The target was a cyclase from Bacteroidota, possibly a single domain of it: MATTIINSHKVESFAKWKQGFDAGESMRAQVGIIIKGVYQSVDDENHITVISEVPNADITRAILTGPGMKANMEKSGIISEPEIKILNQAI

The starting design was an antibody Fv, numbered sequentially along each chain: VH: QVQLVQSGAEVKKPGASVKVSCKASGYTSDAAPMNWVRQAPGQGLEWMGWIRANNGETNYAQKVQGRVTMTADTSTSTAYMDLRSLRSDDTAVYYCARPVAEEDGGQWVFPFVWGQGTTVTVSS VL: DIVMTQTPLSLSVTPGQPASISCKSSQSDLSDYAAPYLYWYLQKPGQPPQLLIYEASNRYSGVPDRFSGSGSGTDFTLKISRVEAEDVGIYYCMQDIKKRLTFGQGTKVEIK

Here is the predicted structure of the unmutated complex.
């Protein structure tokens, strides 16, 4: 049914990244993305992981990689290639 | 494609309630919410809120908070907007609208699909 | 809370002449990130709104290239390079930010 996305990347600062993340909250709600949690690495507070549930993995992949959102991600201070895991629930 | 068909026009007295329905047909198996937007005669568009059918989550505009209840019946693909304690300034066309994902030139877009509108008239 | 202010509220345009509509958002604290959530709609009499521009500047499929959107931060503009009779109606900007959809007051465009 729902697909889980785990998305990690390094950022310049959490506070700057959070501004861009907060700006997207309403659009995420409109397209059916549910944020399950936002996490910082215990070793690096600027290594961020977001866990979300999404209605369709292909649509979510397109949103995360689409050119329209890339500029906002760069403004948010994302400084690494994202690591993305797209998962079905097994149990 | 996705279509939204709303219930018919309503005439109500002040103090009554109205319940407008919005039935979706076509592909609608995503978690996108149904939005409700109204337009008073000669006025602009006013967002009222939305409901997410699959879990019942709602988000209401502050102006109508406390007077509106949005519900959904997933077995019939129908969303409802119930507005209580009606006043004459609630006279409006009420629209349902939801995002529908479409692929356009290799890029995904999420335009709203709109219902045809339901005219609600509140008069003494 | 959020107010989208459109100017002008009414335009009367000679066919073939340009038109420009401004939209200003009162929302300033996330304004550097606001453009992807800015839309333009046209509402013709008796119809629901139809999408013209998404992400402030992207033309929706089927919209003529005489329509263009621009802007960032709190200031956005819709331009029609040559107004035609079919362009008559009320134009709305809308911003989807801070958990709400906020429409401007609308700009009525007429042919004179």
């Amino acid at each position: 049914m729902a697909t889980t996305i785990i998305n990690s990347h390094k950022v310049e600062s959490f506070a700057k990244w959070k501004q861009g993340f907060d700006a997207g909250e309403s659009m995420r709600a409109q397209v059916g993305i549910i944020i399950k949690g936002v996490y910082q690495s215990v070793d690096d507070e600027n290594h961020i992981t977001v866990i979300s549930e999404v209605p369709n993995a292909d649509i979510t992949r397109a949103i995360l990689t689409g050119p329209g959102m890339k500029a906002n991600m760069e403004k948010s201070g994302i400084i690494s290639e994202p690591e993305i895991k797209i998962l079905n629930q097994a149990i | 494609q996705v279509q939204l068909v709303q219930s018919g026009a309503e005439v109500k007295k002040p103090g009554a309630s109205v319940k407008v329905s919005c039935k979706a047909s076509g592909y609608t198996s995503d978690a996108a919410p149904m939005n409700w937007v109204r337009q008073a005669p000669g006025q602009g568009l006013e967002w009222m809120g939305w409901i997410r059918a699959n879990n019942g989550e709602t988000n209401y505009a502050q102006k109508v908070q406390g007077r509106v209840t949005m519900t959904a019946d997933t077995s019939t693909s129908t969303a409802y907007m119930d507005l209580r304690s009606l006043r004459s300034d609630d006279t409006a066309v009420y629209y349902c609208a939801r995002p529908v994902a479409e692929e356009d030139g290799g890029q995904w877009v999420f335009p709203f699909v709109w219902g045809q509108g339901t005219t609600v008239t509140v008069s003494s | 809370d959020i107010v989208m202010t459109q100017t002008p509220l009414s335009l009367s345009v000679t066919p073939g002449q340009p038109a420009s509509i401004s939209c200003k958002s009162s929302q300033s604290d996330l304004s550097d990130y606001a453009a992807p959530y800015l839309y333009w709609y046209l509402q013709k009499p008796g119809q629901p709104p139809q999408l013209l521009i998404y992400e402030a500047s992207n033309r929706y499929s089927g919209v003529p290239d005489r329509f263009s959107g621009s802007g960032s931060g709190t200031d956005f503009t819709l331009k029609i390079s040559r107004v035609e009779a079919e362009d008559v109606g009320i134009y709305y900007c809308m911003q989807d930010i801070k958990k709400r959809l906020t429409f401007g007051q609308g700009t009525k465009v007429e042919i004179k």

All structures and outcomes described here come from computed predictions, and no affinity was measured.

The first step combined heavy-chain P99L and light-chain K99G. Pro99, in CDR-H3, rested against the target's Gln30, while Lys99, in CDR-L3, formed a salt bridge with the target's Glu25. Predicted binding was greatly reduced. Leucine still met Gln30, but glycine offered only a backbone hydrogen bond to the target's Ser26, so the lost charge pair was a plausible cost.

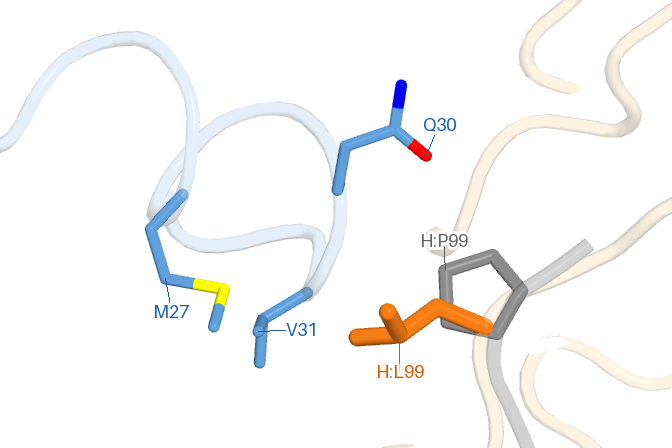
Heavy-chain P99L beside target Met27, Gln30 and Val31, with the old side chain gray, the new one orange and target residues blue. Here and below, any dashes link polar atoms that lie close in one sampled model; the text goes by what most predictions agree on, which may be fewer bonds.

Step 2 returned to the starting design with heavy-chain F110M and light-chain I97Y. Phe110 lay against the target's Val31, Ile59 and Ile63, and Ile97 against its Ala23. The variant was expected to be a weaker binder. Tyr97 traded the Ala23 contact for a backbone hydrogen bond to target Ser26. Methionine kept only Val31, suggesting that a slender chain covered this hydrophobic patch less well than a ring.

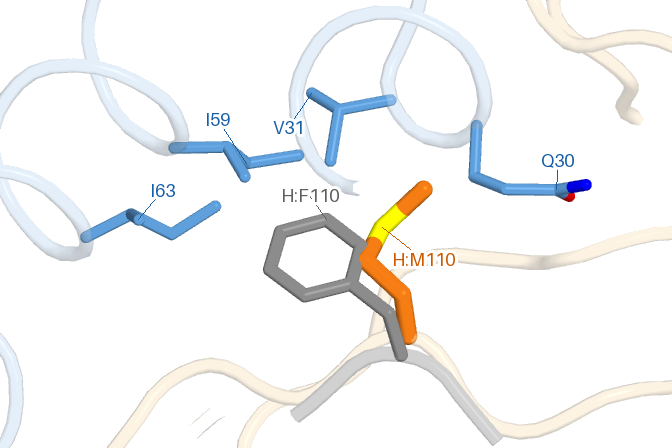
Heavy-chain F110M with target Gln30, Val31, Ile59 and Ile63.

Step 3 paired heavy-chain F112Y, at a ring touching target Gln30, with light-chain K99R, at the partner of target Glu25. These edits were predicted to be very harmful. Tyrosine hardly reached Gln30, and arginine lay against Glu25 without a salt bridge. Preserving aromaticity and charge had apparently not preserved the fit.

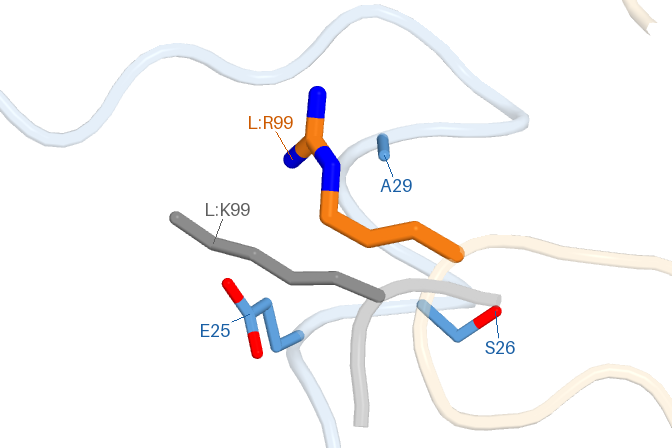
Light-chain K99R with target Glu25, Ser26 and Ala29.

In step 4, heavy-chain P99G and F110Y altered the residues facing target Gln30 and the hydrophobic patch, respectively. Predicted binding fell sharply. Glycine nearly lost Gln30, while tyrosine touched the target's Met27 and Val31 but neither isoleucine. A looser loop, or a hydroxyl in nonpolar surroundings, could have been responsible.

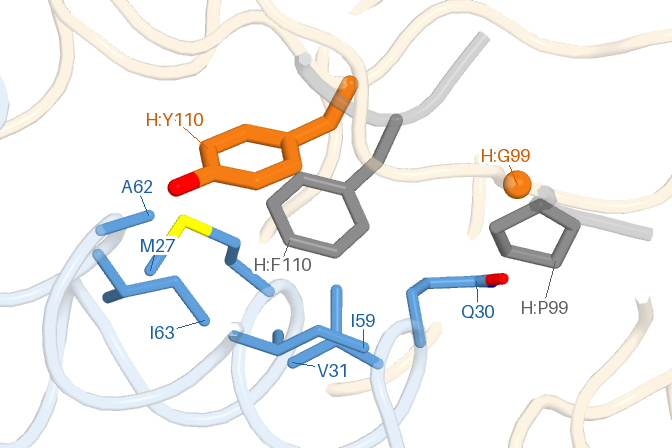
Heavy-chain F110Y and P99G with target Met27, Gln30, Val31, Ile59, Ala62 and Ile63.

Step 5 introduced heavy-chain W50Q and light-chain D96T. Trp50, in CDR-H2, grazed the target's Ala29 and Gln30, and Asp96 hydrogen-bonded to its Ser26. A much weaker binder was expected. The complex could not be modelled reliably, so there were no contacts to explain the result.

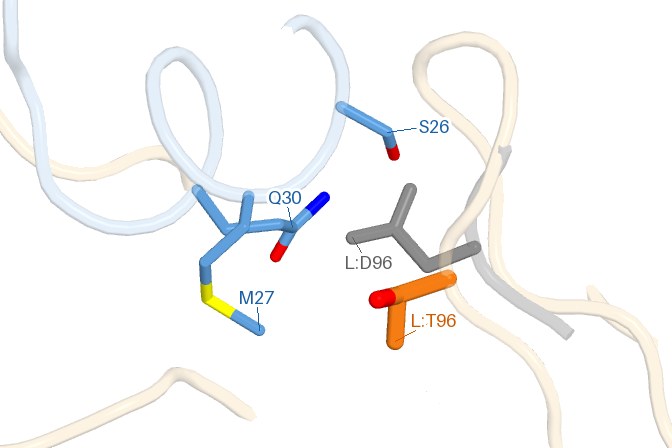
Light-chain D96T with target Ser26, Met27 and Gln30.

Step 6 tested heavy-chain R52I with light-chain Y33R. Arg52 hydrogen-bonded to the backbone of target Ala29. Tyr33, in CDR-L1, nestled between target helices, against Gln19, Gly20 and Ala23 on one side and Asn72, Lys75 and Ser76 on the other. Predicted binding was severely reduced, and the binder's placement became uncertain. Isoleucine could not supply arginine's hydrogen bond, and a flexible cation near Lys75 was probably a poor substitute for the ring.

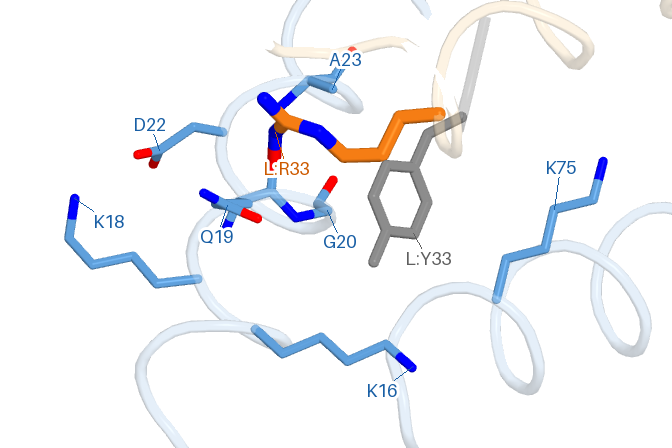
Light-chain Y33R with target Gln19, Gly20, Ala23, Lys75 and neighbors.

Step 7 made heavy-chain D30W, where aspartate had no lasting target contact, and R52K, at the hydrogen bond to target Ala29. The pair was predicted to be harmless but offered no gain, and was not kept. Tryptophan found no steady partner, and lysine simply leaned on Ala29, suggesting that this hydrogen bond was dispensable.

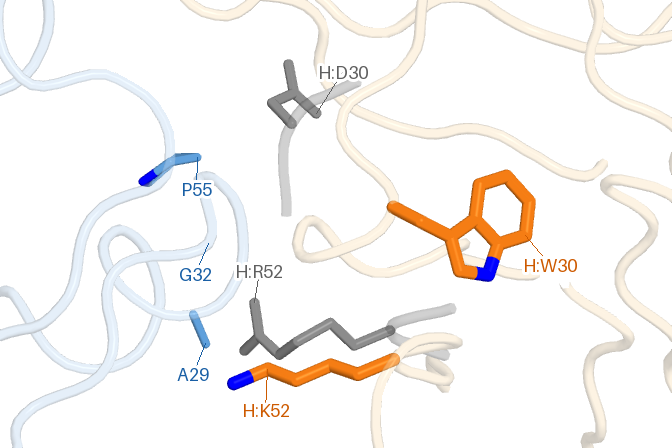
Heavy-chain R52K and D30W with target Ala29, Gly32 and Pro55.

Light-chain I97V and K99L, in step 8, changed the residues that met target Ala23 and Glu25. The result was expected to be a far weaker binder. No dependable binding arrangement emerged, although leucine's inability to pair with glutamate offered one possible reason.

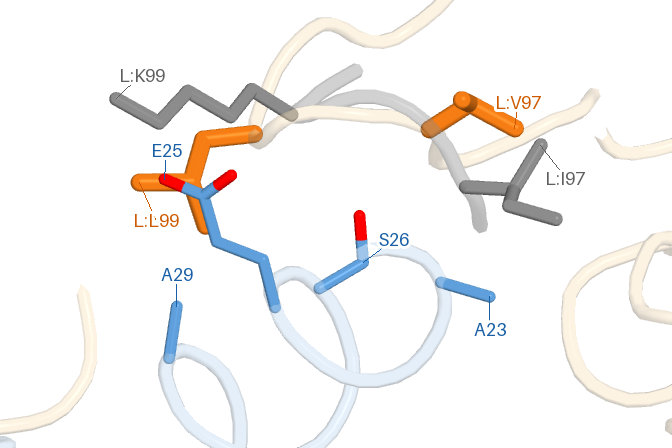
Light-chain K99L and I97V with target Ala23, Glu25, Ser26 and Ala29.

Step 9 combined light-chain Y33F, at the ring between the target helices, with K99G, at the salt bridge to target Glu25. Predicted binding was greatly reduced, and the modelled position was again unreliable. The loss of lysine, shared with steps 1 and 8, was a likelier cause than the loss of a hydroxyl.

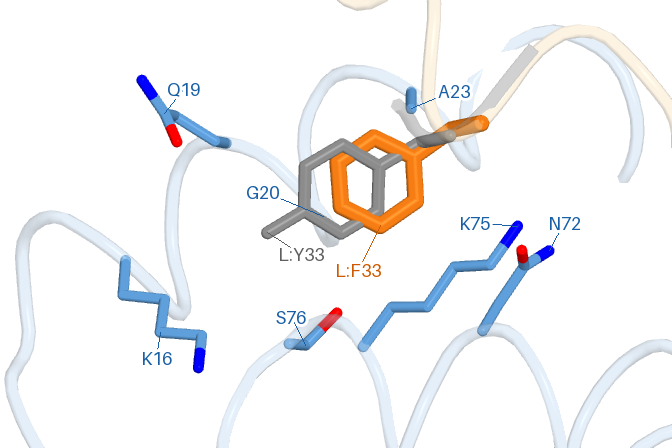
Light-chain Y33F with target Gln19, Gly20, Ala23, Asn72, Lys75 and Ser76.

Step 10 brought in light-chain P36L and D96N. Pro36 touched target Asn72, and Asp96 hydrogen-bonded to target Ser26. Predicted binding improved, and this became the best design so far. Leucine only brushed Asn72, and asparagine rested on Ser26 without the hydrogen bond. However, the backbones of light-chain Lys98 and Lys99 now bonded to Ser26, and heavy-chain Phe110 reached target Met27. Removing a negative charge may have let CDR-L3 settle better, though neither edit was tested alone.

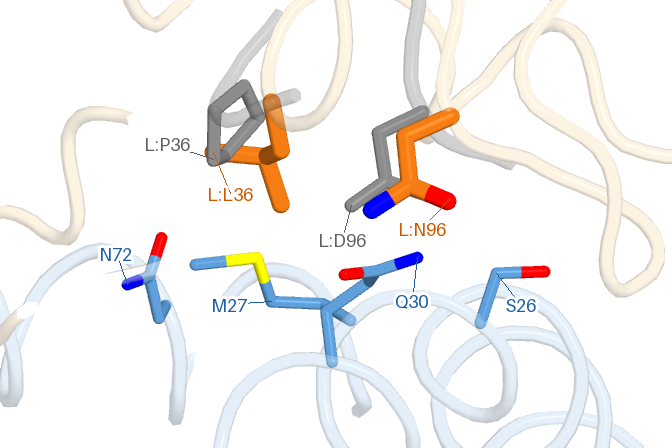
Light-chain D96N and P36L with target Ser26, Met27, Gln30 and Asn72.

Step 11 added heavy-chain N35T and light-chain L30V to that design. Asn35, in CDR-H1, hydrogen-bonded to target Gln30, and Leu30 touched target Ala23. The combination was predicted to be very harmful. Neither replacement held a steady contact, probably because both branched side chains were too short.

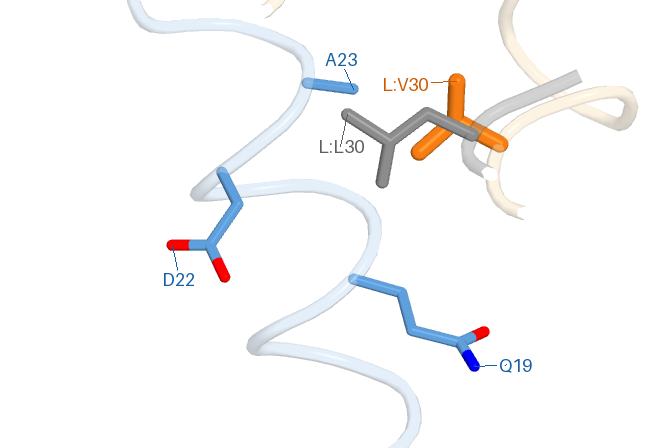
Light-chain L30V with target Gln19, Asp22 and Ala23.

In step 12, heavy-chain F112Q and light-chain L30H replaced the residues lying against target Gln30 and Ala23. A much weaker binder was expected, with no trustworthy model of the complex. Both edits put polar groups in place of nonpolar ones, which may have weakened the packing.

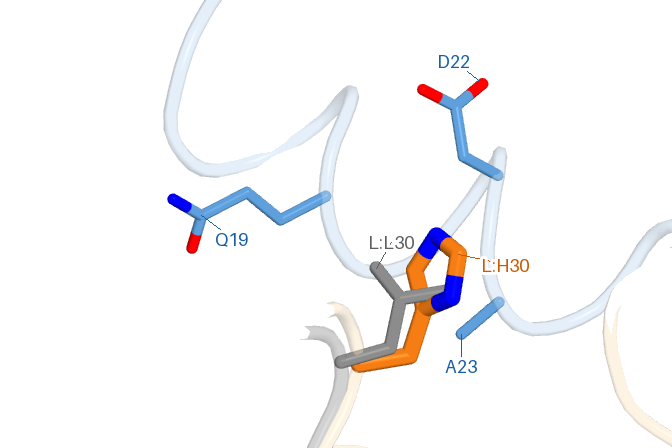
Light-chain L30H, laid onto the earlier design's pose, with target Gln19, Asp22 and Ala23.

Step 13 joined heavy-chain S29D, at a serine skimming target Pro55, with heavy-chain F112H, at the ring on target Gln30. Predicted binding dropped steeply. The binder shifted, neither new residue kept a contact, and heavy-chain Pro99 and Phe110 left target Gln30 and Met27, respectively. Together with steps 3 and 12, this suggested that position 112 needed a wholly nonpolar side chain.

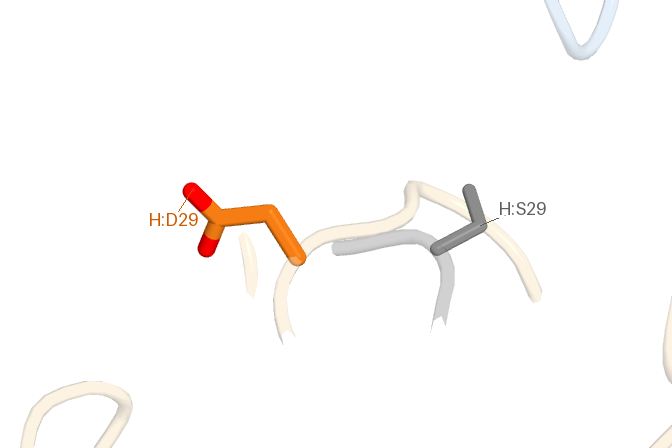
Heavy-chain S29D, with the old binder laid onto the new pose and no target residue close enough to draw.

Step 14 paired light-chain Y33F with I97M. Tyr33 now sat against target Gln19, Gly20, Ala23 and Lys75, hydrogen-bonding to the Lys75 backbone, while Ile97 made only glancing contact with target Ala23 and Ser26. The variant was expected to be a stronger binder and became the best design so far. Phenylalanine lost the hydrogen bond but kept the packing and added target Ser76, while methionine settled onto Ala23, perhaps through its longer reach. The hydroxyl thus seemed unnecessary, strengthening the case against K99G in step 9.

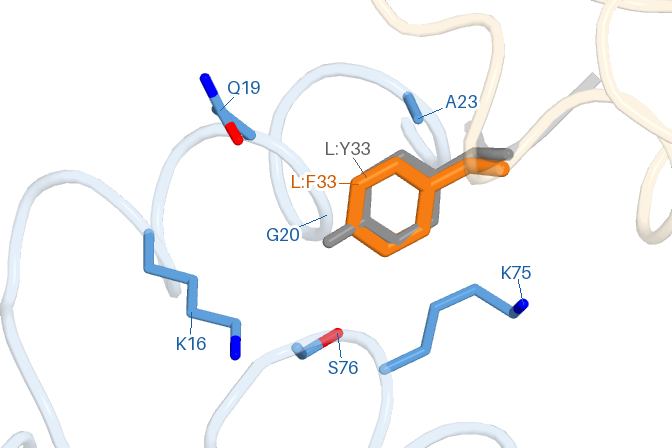
Light-chain Y33F with target Gln19, Gly20, Ala23, Lys75 and Ser76.

Step 15 tried heavy-chain A32F and light-chain N96S on the updated design. Ala32 lightly touched target Gln30 and Gly32, and Asn96 rested on target Ser26. Predicted binding was reduced. Phenylalanine reached target Val31 and serine hydrogen-bonded to Ser26, but heavy-chain Arg52 lost its bond to target Ala29 and Phe110 lost target Met27. The new contacts may not have repaid the disturbance around them.

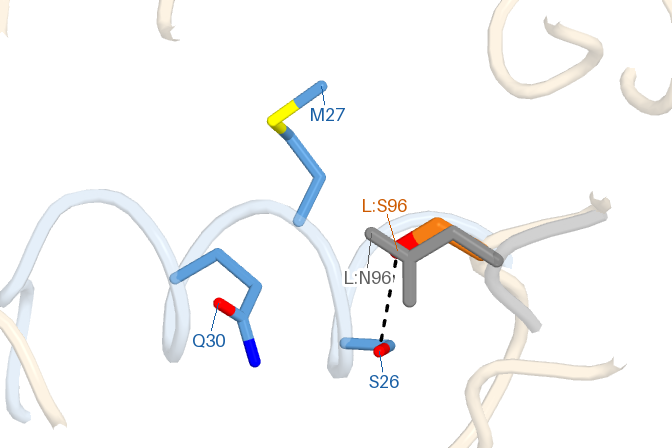
Light-chain N96S with target Ser26, Met27 and Gln30.

Step 16 made heavy-chain W108D and light-chain L30E. Trp108, in CDR-H3, covered target Ile59, Ala62 and Ile63, and Leu30 lay against target Gln19, Asp22 and Ala23. The edits were predicted to be strongly harmful. Aspartate left the hydrophobic surface to touch target Gly66 and bond to the Gly68 backbone, while glutamate sat close to Asp22. Lost packing and charge repulsion probably both contributed.

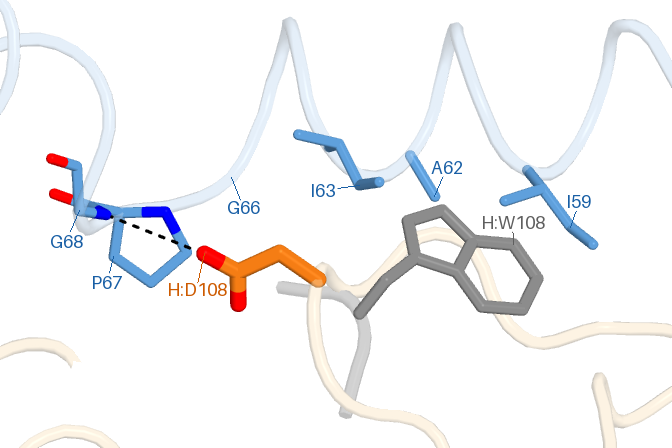
Heavy-chain W108D with target Ile59, Ala62, Ile63, Gly66, Pro67 and Gly68.

Step 17 changed the heavy-chain prolines at positions 33 and 111 through P33A and P111I. Pro33 touched target Gln30, whereas Pro111 had no consistent target contact. Predicted binding improved, making this the best design so far. Ala33 stayed against Gln30 and added a backbone-to-backbone hydrogen bond, plausibly using the amide hydrogen that proline lacks. Heavy-chain Ala32 and Pro99 also reached target Val31, and Trp50 met target Ala29. Ile111 remained out of contact, but could have helped by reshaping CDR-H3.

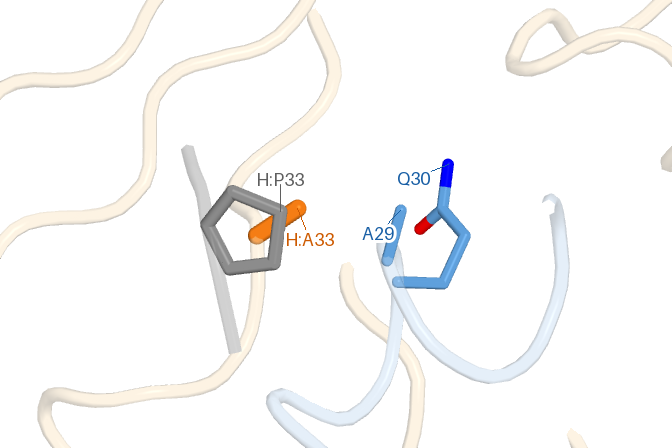
Heavy-chain P33A with target Ala29 and Gln30.

Step 18 added light-chain E55Q and L101W. Glu55, in CDR-L2, hydrogen-bonded to the backbone of target Gly68, and Leu101 scarcely touched target Gln30. Predicted binding was essentially unchanged, and the edits were not kept. Glutamine preserved the hydrogen bond, suggesting that it needed no charge, and tryptophan's closer contact with Gln30 brought no evident benefit.

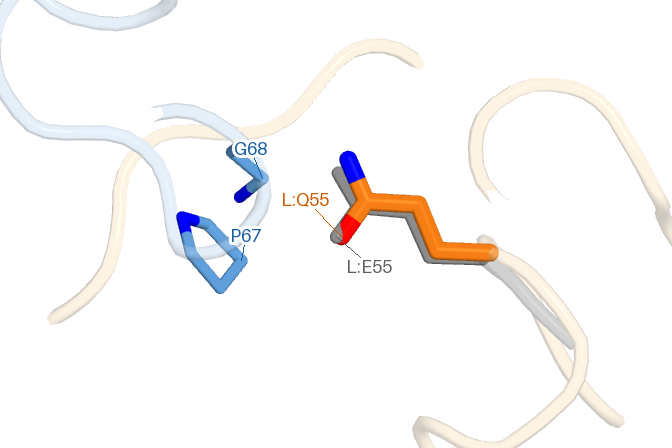
Light-chain E55Q with target Pro67 and Gly68.

The best design overall came from step 17 and carried heavy-chain P33A and P111I with light-chain Y33F, P36L, D96N and I97M. Its interface was modelled with confidence, and it was expected to be a much stronger binder than the starting design.

Its sequence was: VH: QVQLVQSGAEVKKPGASVKVSCKASGYTSDAAAMNWVRQAPGQGLEWMGWIRANNGETNYAQKVQGRVTMTADTSTSTAYMDLRSLRSDDTAVYYCARPVAEEDGGQWVFIFVWGQGTTVTVSS VL: DIVMTQTPLSLSVTPGQPASISCKSSQSDLSDFAALYLYWYLQKPGQPPQLLIYEASNRYSGVPDRFSGSGSGTDFTLKISRVEAEDVGIYYCMQNMKKRLTFGQGTKVEIK

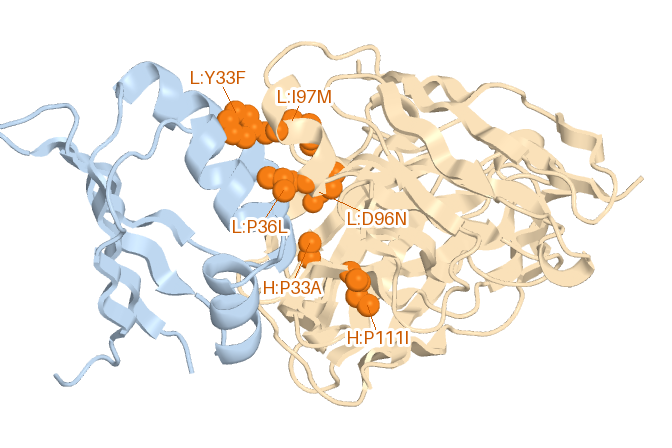
The final complex, with the target pale blue, the binder pale orange and side chains that differ from the start as orange spheres.

Because edits came in pairs, the preferences of individual positions remained inferences. The predictions favored heavy-chain Phe110 on the target's hydrophobic patch of Met27, Val31, Ile59, Ala62 and Ile63, with Trp108 alongside. Around target Gln30, they favored heavy-chain Pro99 and Phe112 for packing, Asn35 for a side-chain hydrogen bond, and a small residue with a free backbone amide at position 33.

On the light-chain side, the predictions favored an aromatic ring at 33 between the target helices, nonpolar Leu30 and Met97 against target Ala23, neutral Asn96 beside target Ser26, and Lys99 paired with target Glu25. They disfavored replacing that lysine, even with arginine, placing an acid near target Asp22, shortening side chains that just reached the surface, and putting polar groups at heavy-chain positions 108, 110 or 112.